The target is a Halobacterial output domain-containing protein from Natronorubrum.

Target sequence: MKSHYDQQIITDGGTETFIKREPNEPVSQTIIRGIAEIEGVPECNLSPLYNSVEPELLNRLMKHSQRHQSDLSIEFTYEGWTILVRGDKEIKITDDALNCKNS

Starting nanobody, numbered sequentially along the chain: QVQLQESGGGLVQPGGSLTLSCAASGYTFSTSLFGWFRQAPGKENEGVAAISHNGYVMTYADSVKGRFTISRDNAKDTVYLRMNSLKPEDTAIYYCASAEGSKIRGRIFDYWGQGTQVTVSS

Backbone model:
């Protein structure tokens, strides 16, 4: 880290970021909110999540997994980030080697 | 008049654990992003972890992932850094820092504490 006061940018593959779900928040909304907060942009400026994963099906699958305590893990790319969703755990976001550096 | 005061540093053996605390005073705690930074002897300042104002987004440097956990308690105006599996290379002065009204990405931190020494040595 060179800057005395700069925080490491999440996008450089040298950081891990976790997003907690708010109470009663669907997983799909948690993803959108978290990415918007990280990037400092309104949610409407993000591409539709639907283009990466069907949000209602994601939410239903994760609810089913939680109800049955299965060890389900879903990983996909959205807005240049790798998104990992597991059961009732925090959502993990990482930047992979092929991402856009300035996203 | 924001002031940050770190505590909890000390000497610990490799593999040990330590929790740092950062007590904040001033009326901007609930709207502030917080981070932990460290500076080892002869090295430049390094960002370690950051936590959003609402506590829902947390970012960690690769060098500490899986070992360190940042958290905040808005009722006590305190930010924590729980450090597990400590290594000699974690030896540094650790600084708490804050920034007002911003998102995590690309953040310049406005307020800094005095630092607390963490030494990992057998």

All structures and binding outcomes here are computational predictions, and none has been measured.

## Mutant 1

Changing the nanobody's Tyr56 to Arg in CDR2 and Lys103 to Arg in CDR3 left the prediction about level with the starting design. Arg56 kept the tyrosine's contacts with target Lys20 and Glu22 and added a hydrogen bond to the backbone of Arg21. Arg103 reached target Glu39 as well as Gly40. The extra contacts brought no clear benefit, and neither mutation was kept.

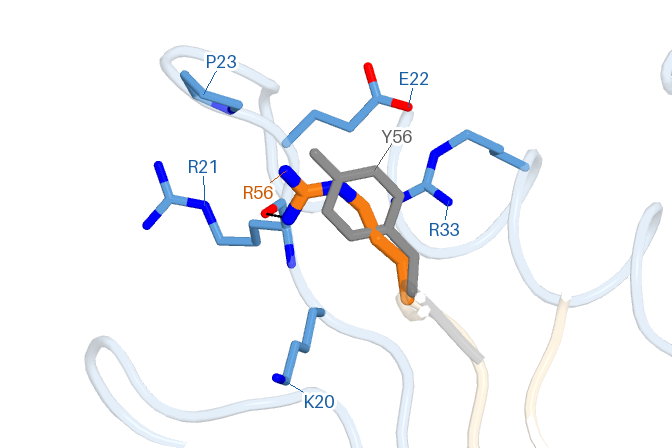
Tyr56 to Arg near target Lys20, Arg21, Glu22 and Arg33, with the old side chain in gray, the new one in orange and target residues in blue. Here and below, any dashes link polar atoms that lie close in one sampled model; the text follows the consensus of the predictions, so the two can differ.

## Mutant 2

With Gly55 to Phe in CDR2 and Arg107 to Tyr in CDR3, the mutant came out far behind the starting design in the prediction. The original residues had only grazed target Lys20 and Gln7, respectively. The mutant could not be placed reliably on the target, so there were no new contacts to explain the loss.

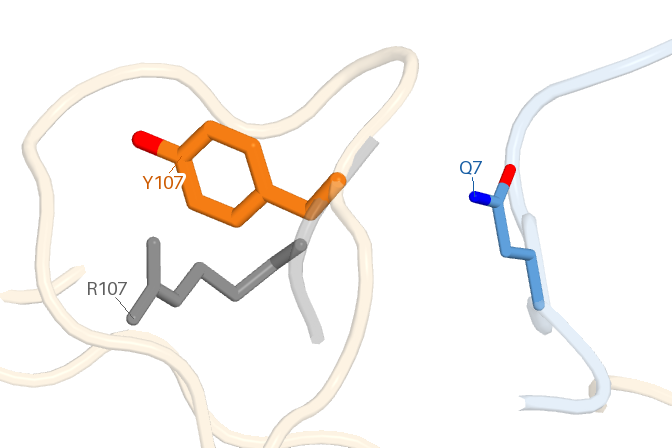
Arg107 to Tyr, shown with target Gln7.

## Mutant 3

Val57 to Ile, in CDR2, came out ahead in the prediction. Valine had rested against Glu37 and Ile38 on a target helix. Isoleucine, one carbon larger, kept both contacts and also reached Ile19 and Gly34, probably filling the largely nonpolar space between helix and strand more fully. The nanobody's Arg105 also gained a backbone hydrogen bond with target Ile38. This became the best design so far.

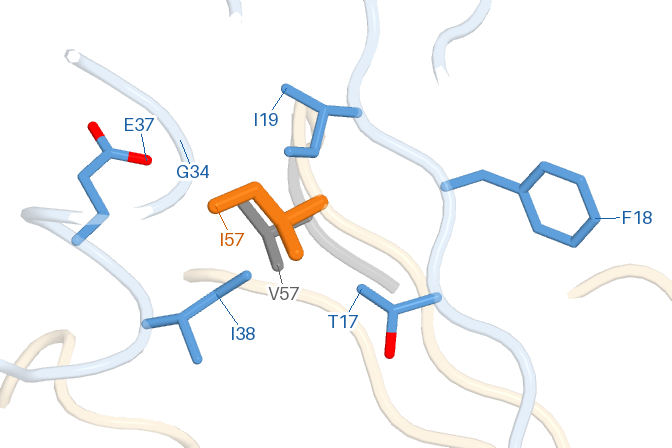
Val57 to Ile among target Ile19, Gly34, Glu37 and Ile38.

## Mutant 4

Two CDR3 mutations, Arg107 to Lys and Ile108 to Leu, made no real difference to the prediction. Lys107 retained the positive charge and, like the arginine, only brushed the target loop around Gln8. Leu108 settled against target Asp6 and Gln7, whereas isoleucine had skimmed His4. The closer fit gave the pair no advantage, and both were dropped.

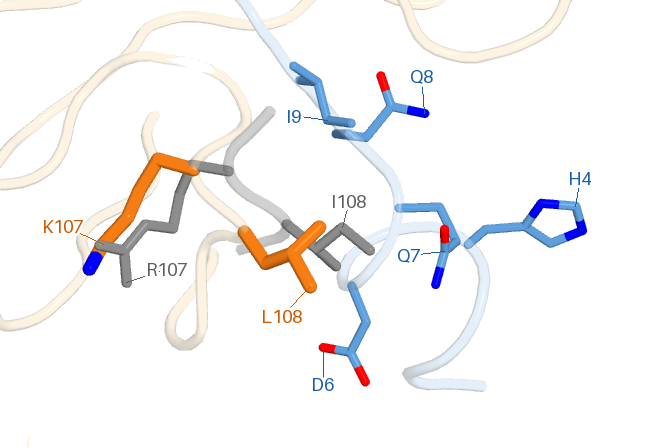
Arg107 to Lys and Ile108 to Leu beside target His4, Asp6, Gln7, Gln8 and Ile9.

## Mutant 5

Leu33 to Tyr in CDR1, paired with Lys103 to Phe, finished even with the best design so far in the prediction. Neither residue at position 33 touched the target consistently. Phe103 traded the lysine's contacts with target Glu39 and Gly40 for a light touch on Glu37 and Ile38, suggesting that a positive charge was dispensable here. The pair was not kept.

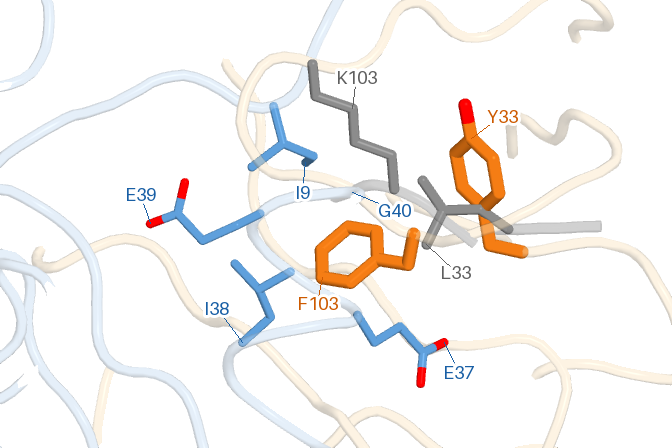
Leu33 to Tyr and Lys103 to Phe, with target Ile9 and Glu37 through Gly40.

## Mutant 6

The mutant carrying Ile104 to Asn and Gly106 to Ser, both in CDR3, came out behind in the prediction. Ile104 had nestled against target Ile10 and Ile38, but the polar asparagine only grazed Ile38. Nanobody residues 104 and 105 both lost their backbone hydrogen bonds to that residue. Position 106 stayed at the fringe of target Gln8, making the lost hydrophobic contact the likelier cause, though it was not tested separately.

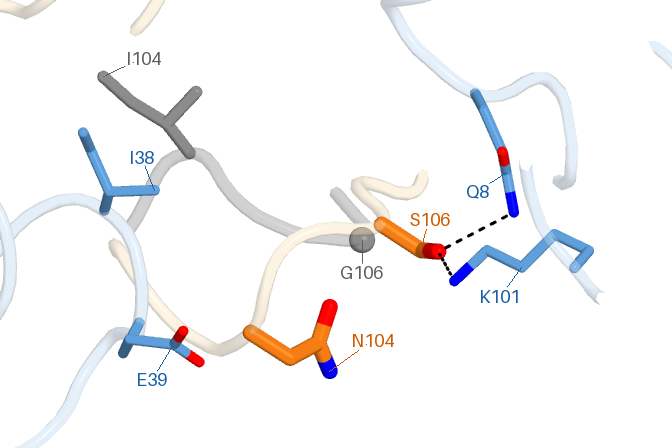
Ile104 to Asn and Gly106 to Ser near target Gln8, Ile38 and Glu39, with the old binder laid onto the new pose.

## Mutant 7

Gly55 to Gln, together with Ser102 to Phe in CDR3, fell behind the best design so far in the prediction. Before and after, position 55 made only slight contact with target Lys20, and position 102 with Glu37. The contacts did not explain the decline, although larger side chains may have disturbed the shape of the loops.

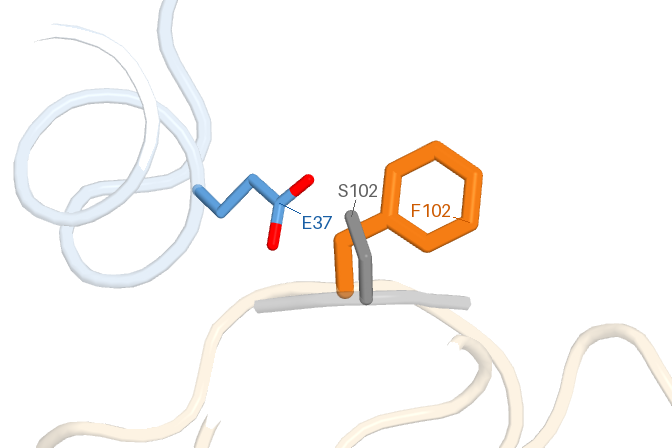
Ser102 to Phe beside target Glu37.

## Mutant 8

Met58 to Phe in CDR2 and Ser102 to Gly together moved the design ahead in the prediction. Methionine had touched target Lys20 while its backbone hydrogen-bonded to Phe18. Phenylalanine preserved both interactions and added side-chain contact with Phe18 and Glu90, as a broad ring lying across a strand can do. Gly102 remained marginal to target Glu37. The ring was the more visible explanation, but the two mutations were not separated, and both entered the best design so far.

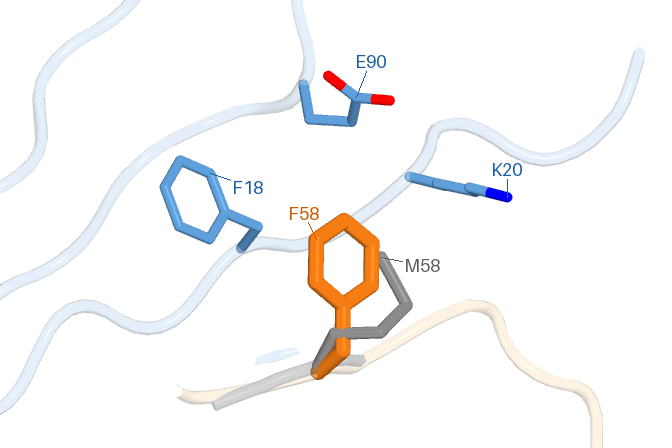
Met58 to Phe with target Phe18, Lys20 and Glu90.

## Mutant 9

With Lys103 to Tyr and Ile108 to Pro, the mutant came out ahead in the prediction. Lysine had lain against target Glu39, while tyrosine leaned on Glu37 and hydrogen-bonded to it through its own backbone. Pro108 hardly met the target, much like the isoleucine, but may have stiffened CDR3. Elsewhere, the nanobody's Ile104 gained contact with target Gly40, and Ile57 lost Ile19 and Gly34. Neither mutation could be credited alone, and both were carried into the best design so far.

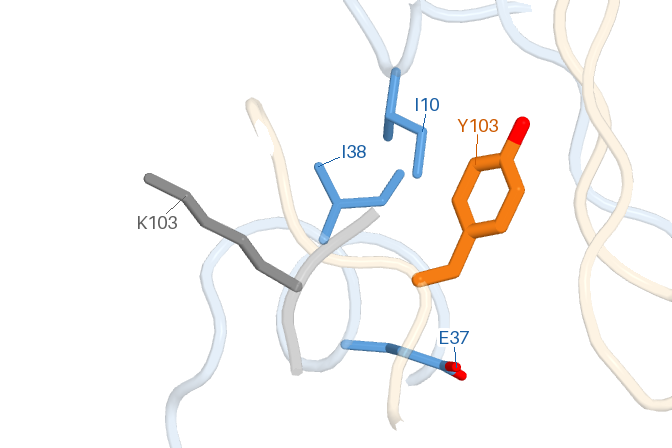
Lys103 to Tyr near target Ile10, Glu37 and Ile38, with the old binder laid onto the new pose.

## Mutant 10

On its own, Ile57 to His came out far behind in the prediction. Isoleucine had sat against target Glu37 and Ile38, whereas the histidine mutant had no dependable modelled position. A flat, polar ring was probably a poor fit for a space that had accepted branched aliphatic side chains.

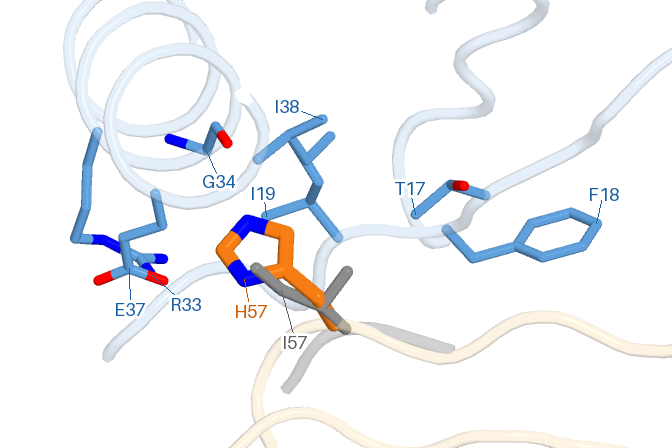
Ile57 to His among target Ile19, Gly34, Glu37 and Ile38.

## Mutant 11

Combining Tyr56 to Ile with Arg107 to Tyr put the mutant far behind in the prediction. Ile56 held its backbone bond to target Lys20, but its side chain left Lys20 and Glu22 for Arg33 and Glu37. Tyr107 only skimmed target Gln8. In CDR3, Tyr103 and Arg105 lost their backbone bonds to target Glu37 and Ile38. Either mutation could have loosened this hold on the helix.

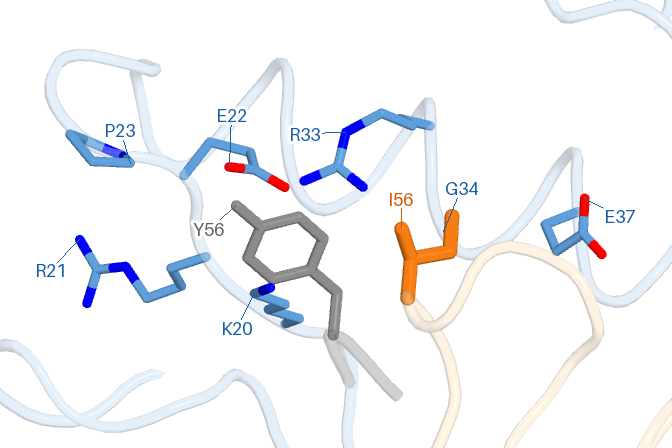
Tyr56 to Ile with target Lys20, Glu22, Arg33 and Glu37.

## Mutant 12

Tyr103 to His and Phe109 to Leu, both in CDR3, left the design trailing by a wide margin in the prediction. His103 gave up the tyrosine's interactions with target Glu37 and touched Gly40 instead. Phe109 had covered target Gln8 and Ile9 and made a backbone hydrogen bond with Gln7, but leucine managed only glancing contacts. Two attachment points weakened at once, so their shares of the loss were unclear.

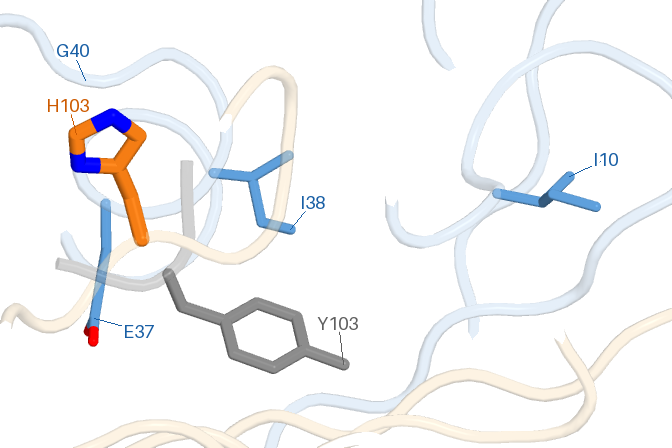
Tyr103 to His near target Glu37, Ile38 and Gly40.

## Mutant 13

Ile57 to Leu roughly tied with the best design so far in the prediction. Leucine kept the contacts with target Glu37 and Ile38 and added Ile19, while the nanobody's Phe58 lost target Lys20 and Phe109 lost Gln8. The site appeared to accept either branching pattern in an aliphatic side chain of this size. Isoleucine stayed.

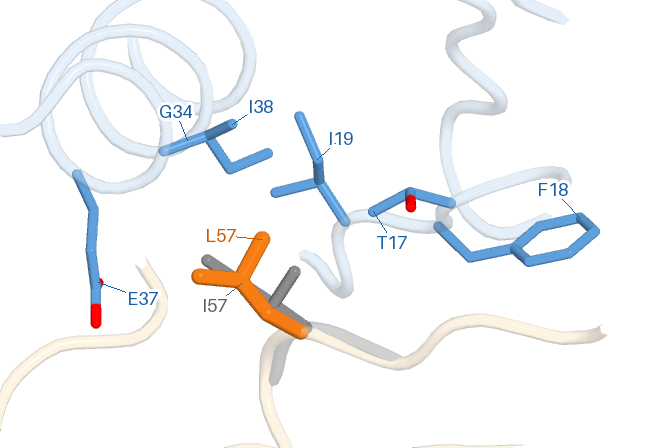
Ile57 to Leu among target Ile19, Gly34, Glu37 and Ile38.

## Mutant 14

The prediction placed Tyr56 to Arg with Ile104 to Thr behind the best design so far. Arg56 added a salt bridge with target Glu22 and a hydrogen bond to the backbone of Arg21. Thr104 exchanged the isoleucine's contact with target Gly40 for a hydrogen bond to the backbone of Glu37, and the nanobody's Phe109 lost its hold on target Gln7 and Gln8. Since Arg56 had been tolerated in mutant 1, the polar residue at 104 was the stronger suspect, echoing mutant 6.

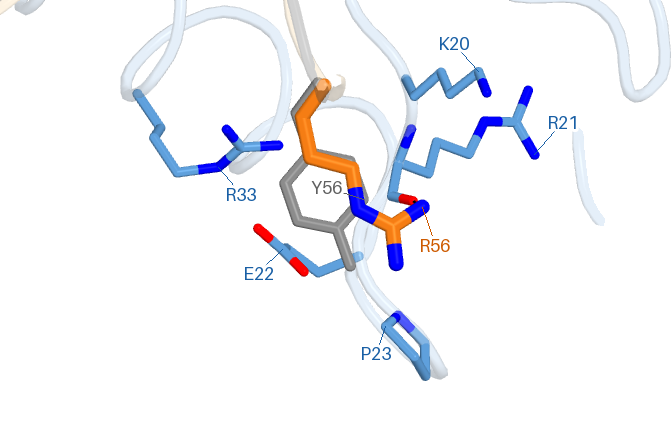
Tyr56 to Arg beside target Lys20, Arg21 and Glu22.

## Mutant 15

Phe109 to Tyr, the addition of a single hydroxyl, came out far behind in the prediction. Tyrosine still touched target Ile9 but lost Gln8 and the backbone bond with Gln7. The framework residues Phe37 and Trp112 also lost contact with target Gln7. The hydroxyl may have been hard to accommodate, displacing a target loop that several nanobody residues held together.

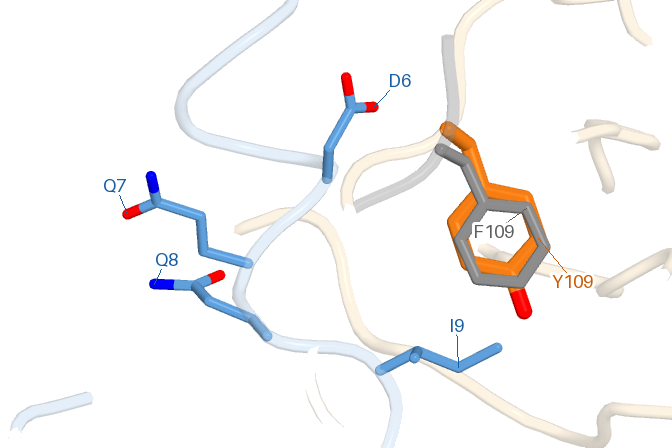
Phe109 to Tyr with target Asp6, Gln7, Gln8 and Ile9.

## Mutant 16

With Phe58 to Ile and Arg107 to Tyr, the design dropped far behind in the prediction. Ile58 retained the backbone bond to target Phe18 but none of the ring's side-chain contacts with Phe18, Lys20 and Glu90. Tyr107 merely brushed target Ile9, and the nanobody's Phe109 let go of target Gln7 and Gln8. Every mutant containing Tyr107 had fared badly, so the missing ring could not take all the blame with any certainty.

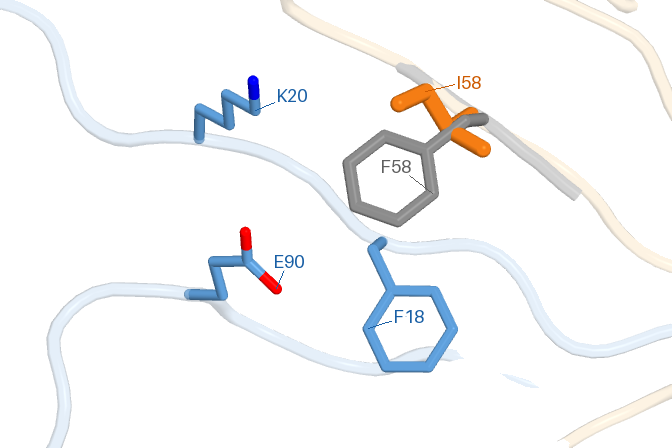
Phe58 to Ile with target Phe18, Lys20 and Glu90.

## Mutant 17

Ile57 to Phe plus Phe109 to Tyr came out well behind in the prediction, a large loss. The original residues had engaged target Glu37 and Ile38, and Gln7 through Ile9, but the mutant yielded no trustworthy arrangement. A ring may have crowded position 57, though Tyr109 alone had already caused a large decline.

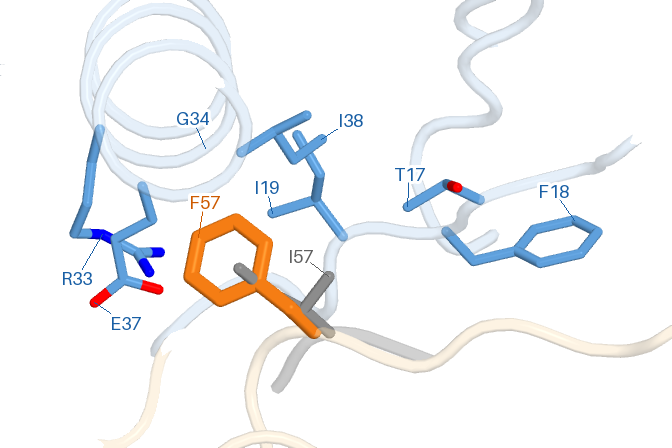
Ile57 to Phe among target Ile19, Gly34, Glu37 and Ile38.

## Mutant 18

Tyr56 to Glu and Arg105 to Trp together landed far behind in the prediction. Glu56 formed a salt bridge with target Arg33 but brought its negative charge close to Glu22. Trp105 kept the arginine's contacts with target Thr11 and Trp81 and added Asp12 and Ile38, yet gave up the salt bridges to Glu39 and Asp95. Both mutations plausibly worsened the charge match with this acidic surface.

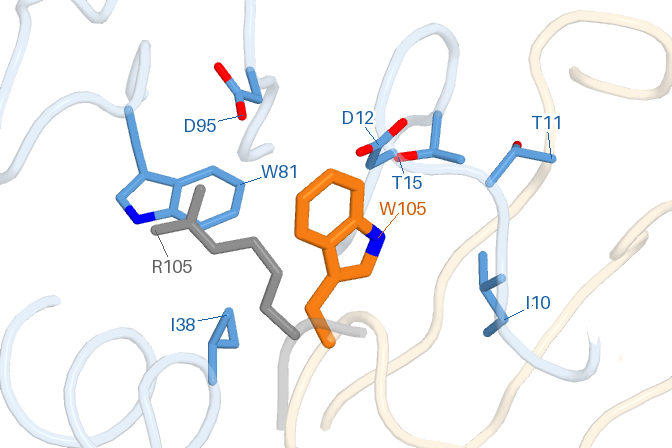
Arg105 to Trp near target Thr11, Asp12, Ile38, Trp81 and Asp95.

## What the target wants

The best design overall was mutant 9, carrying Val57 to Ile, Met58 to Phe, Ser102 to Gly, Lys103 to Tyr and Ile108 to Pro. It came out far ahead of the starting nanobody in the prediction, with a confidently modelled interface.

Final sequence: QVQLQESGGGLVQPGGSLTLSCAASGYTFSTSLFGWFRQAPGKENEGVAAISHNGYIFTYADSVKGRFTISRDNAKDTVYLRMNSLKPEDTAIYYCASAEGGYIRGRPFDYWGQGTQVTVSS

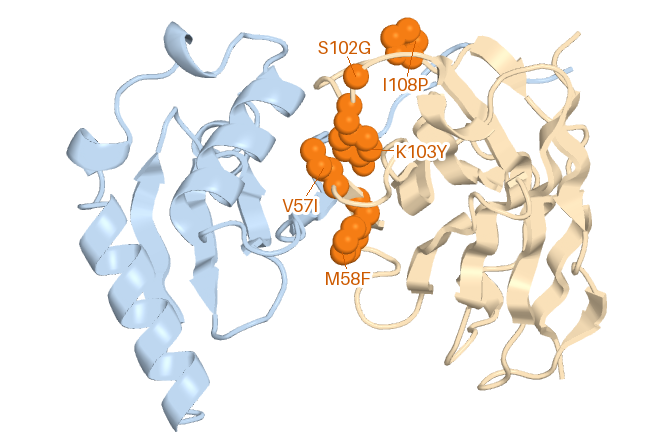
The final complex, with the target in pale blue, the binder in pale orange and side chains that differ from the start as orange spheres.

The predictions favored a nanobody that ran along the target's strand, with Tyr56, Phe58, Tyr60 and Asp62 making backbone hydrogen bonds to target Lys20, Phe18, Glu16 and Gly14. Along this stretch, they preferred Ile or Leu at 57 against the target helix and, on evidence from paired mutations, Phe at 58. Position 56 tolerated Tyr or Arg.

In CDR3, the favored design placed Tyr103 against target Glu37, a hydrophobic Ile104 by the end of the helix, and a positive Arg105 between target Glu39 and Asp95. Phe109 held the target's Gln7 to Ile9 loop, supported by framework Phe37 and Trp112.

The clearest things to avoid were His at 57 and Tyr at 109, each a large predicted loss on its own. Paired mutations also argued, less firmly, against replacing Gly55, polar residues at 104, Tyr at 107 and removing the charge at 105. Overall, the predictions favored well-fitted nonpolar side chains and intact backbone bonds over simply adding contacts.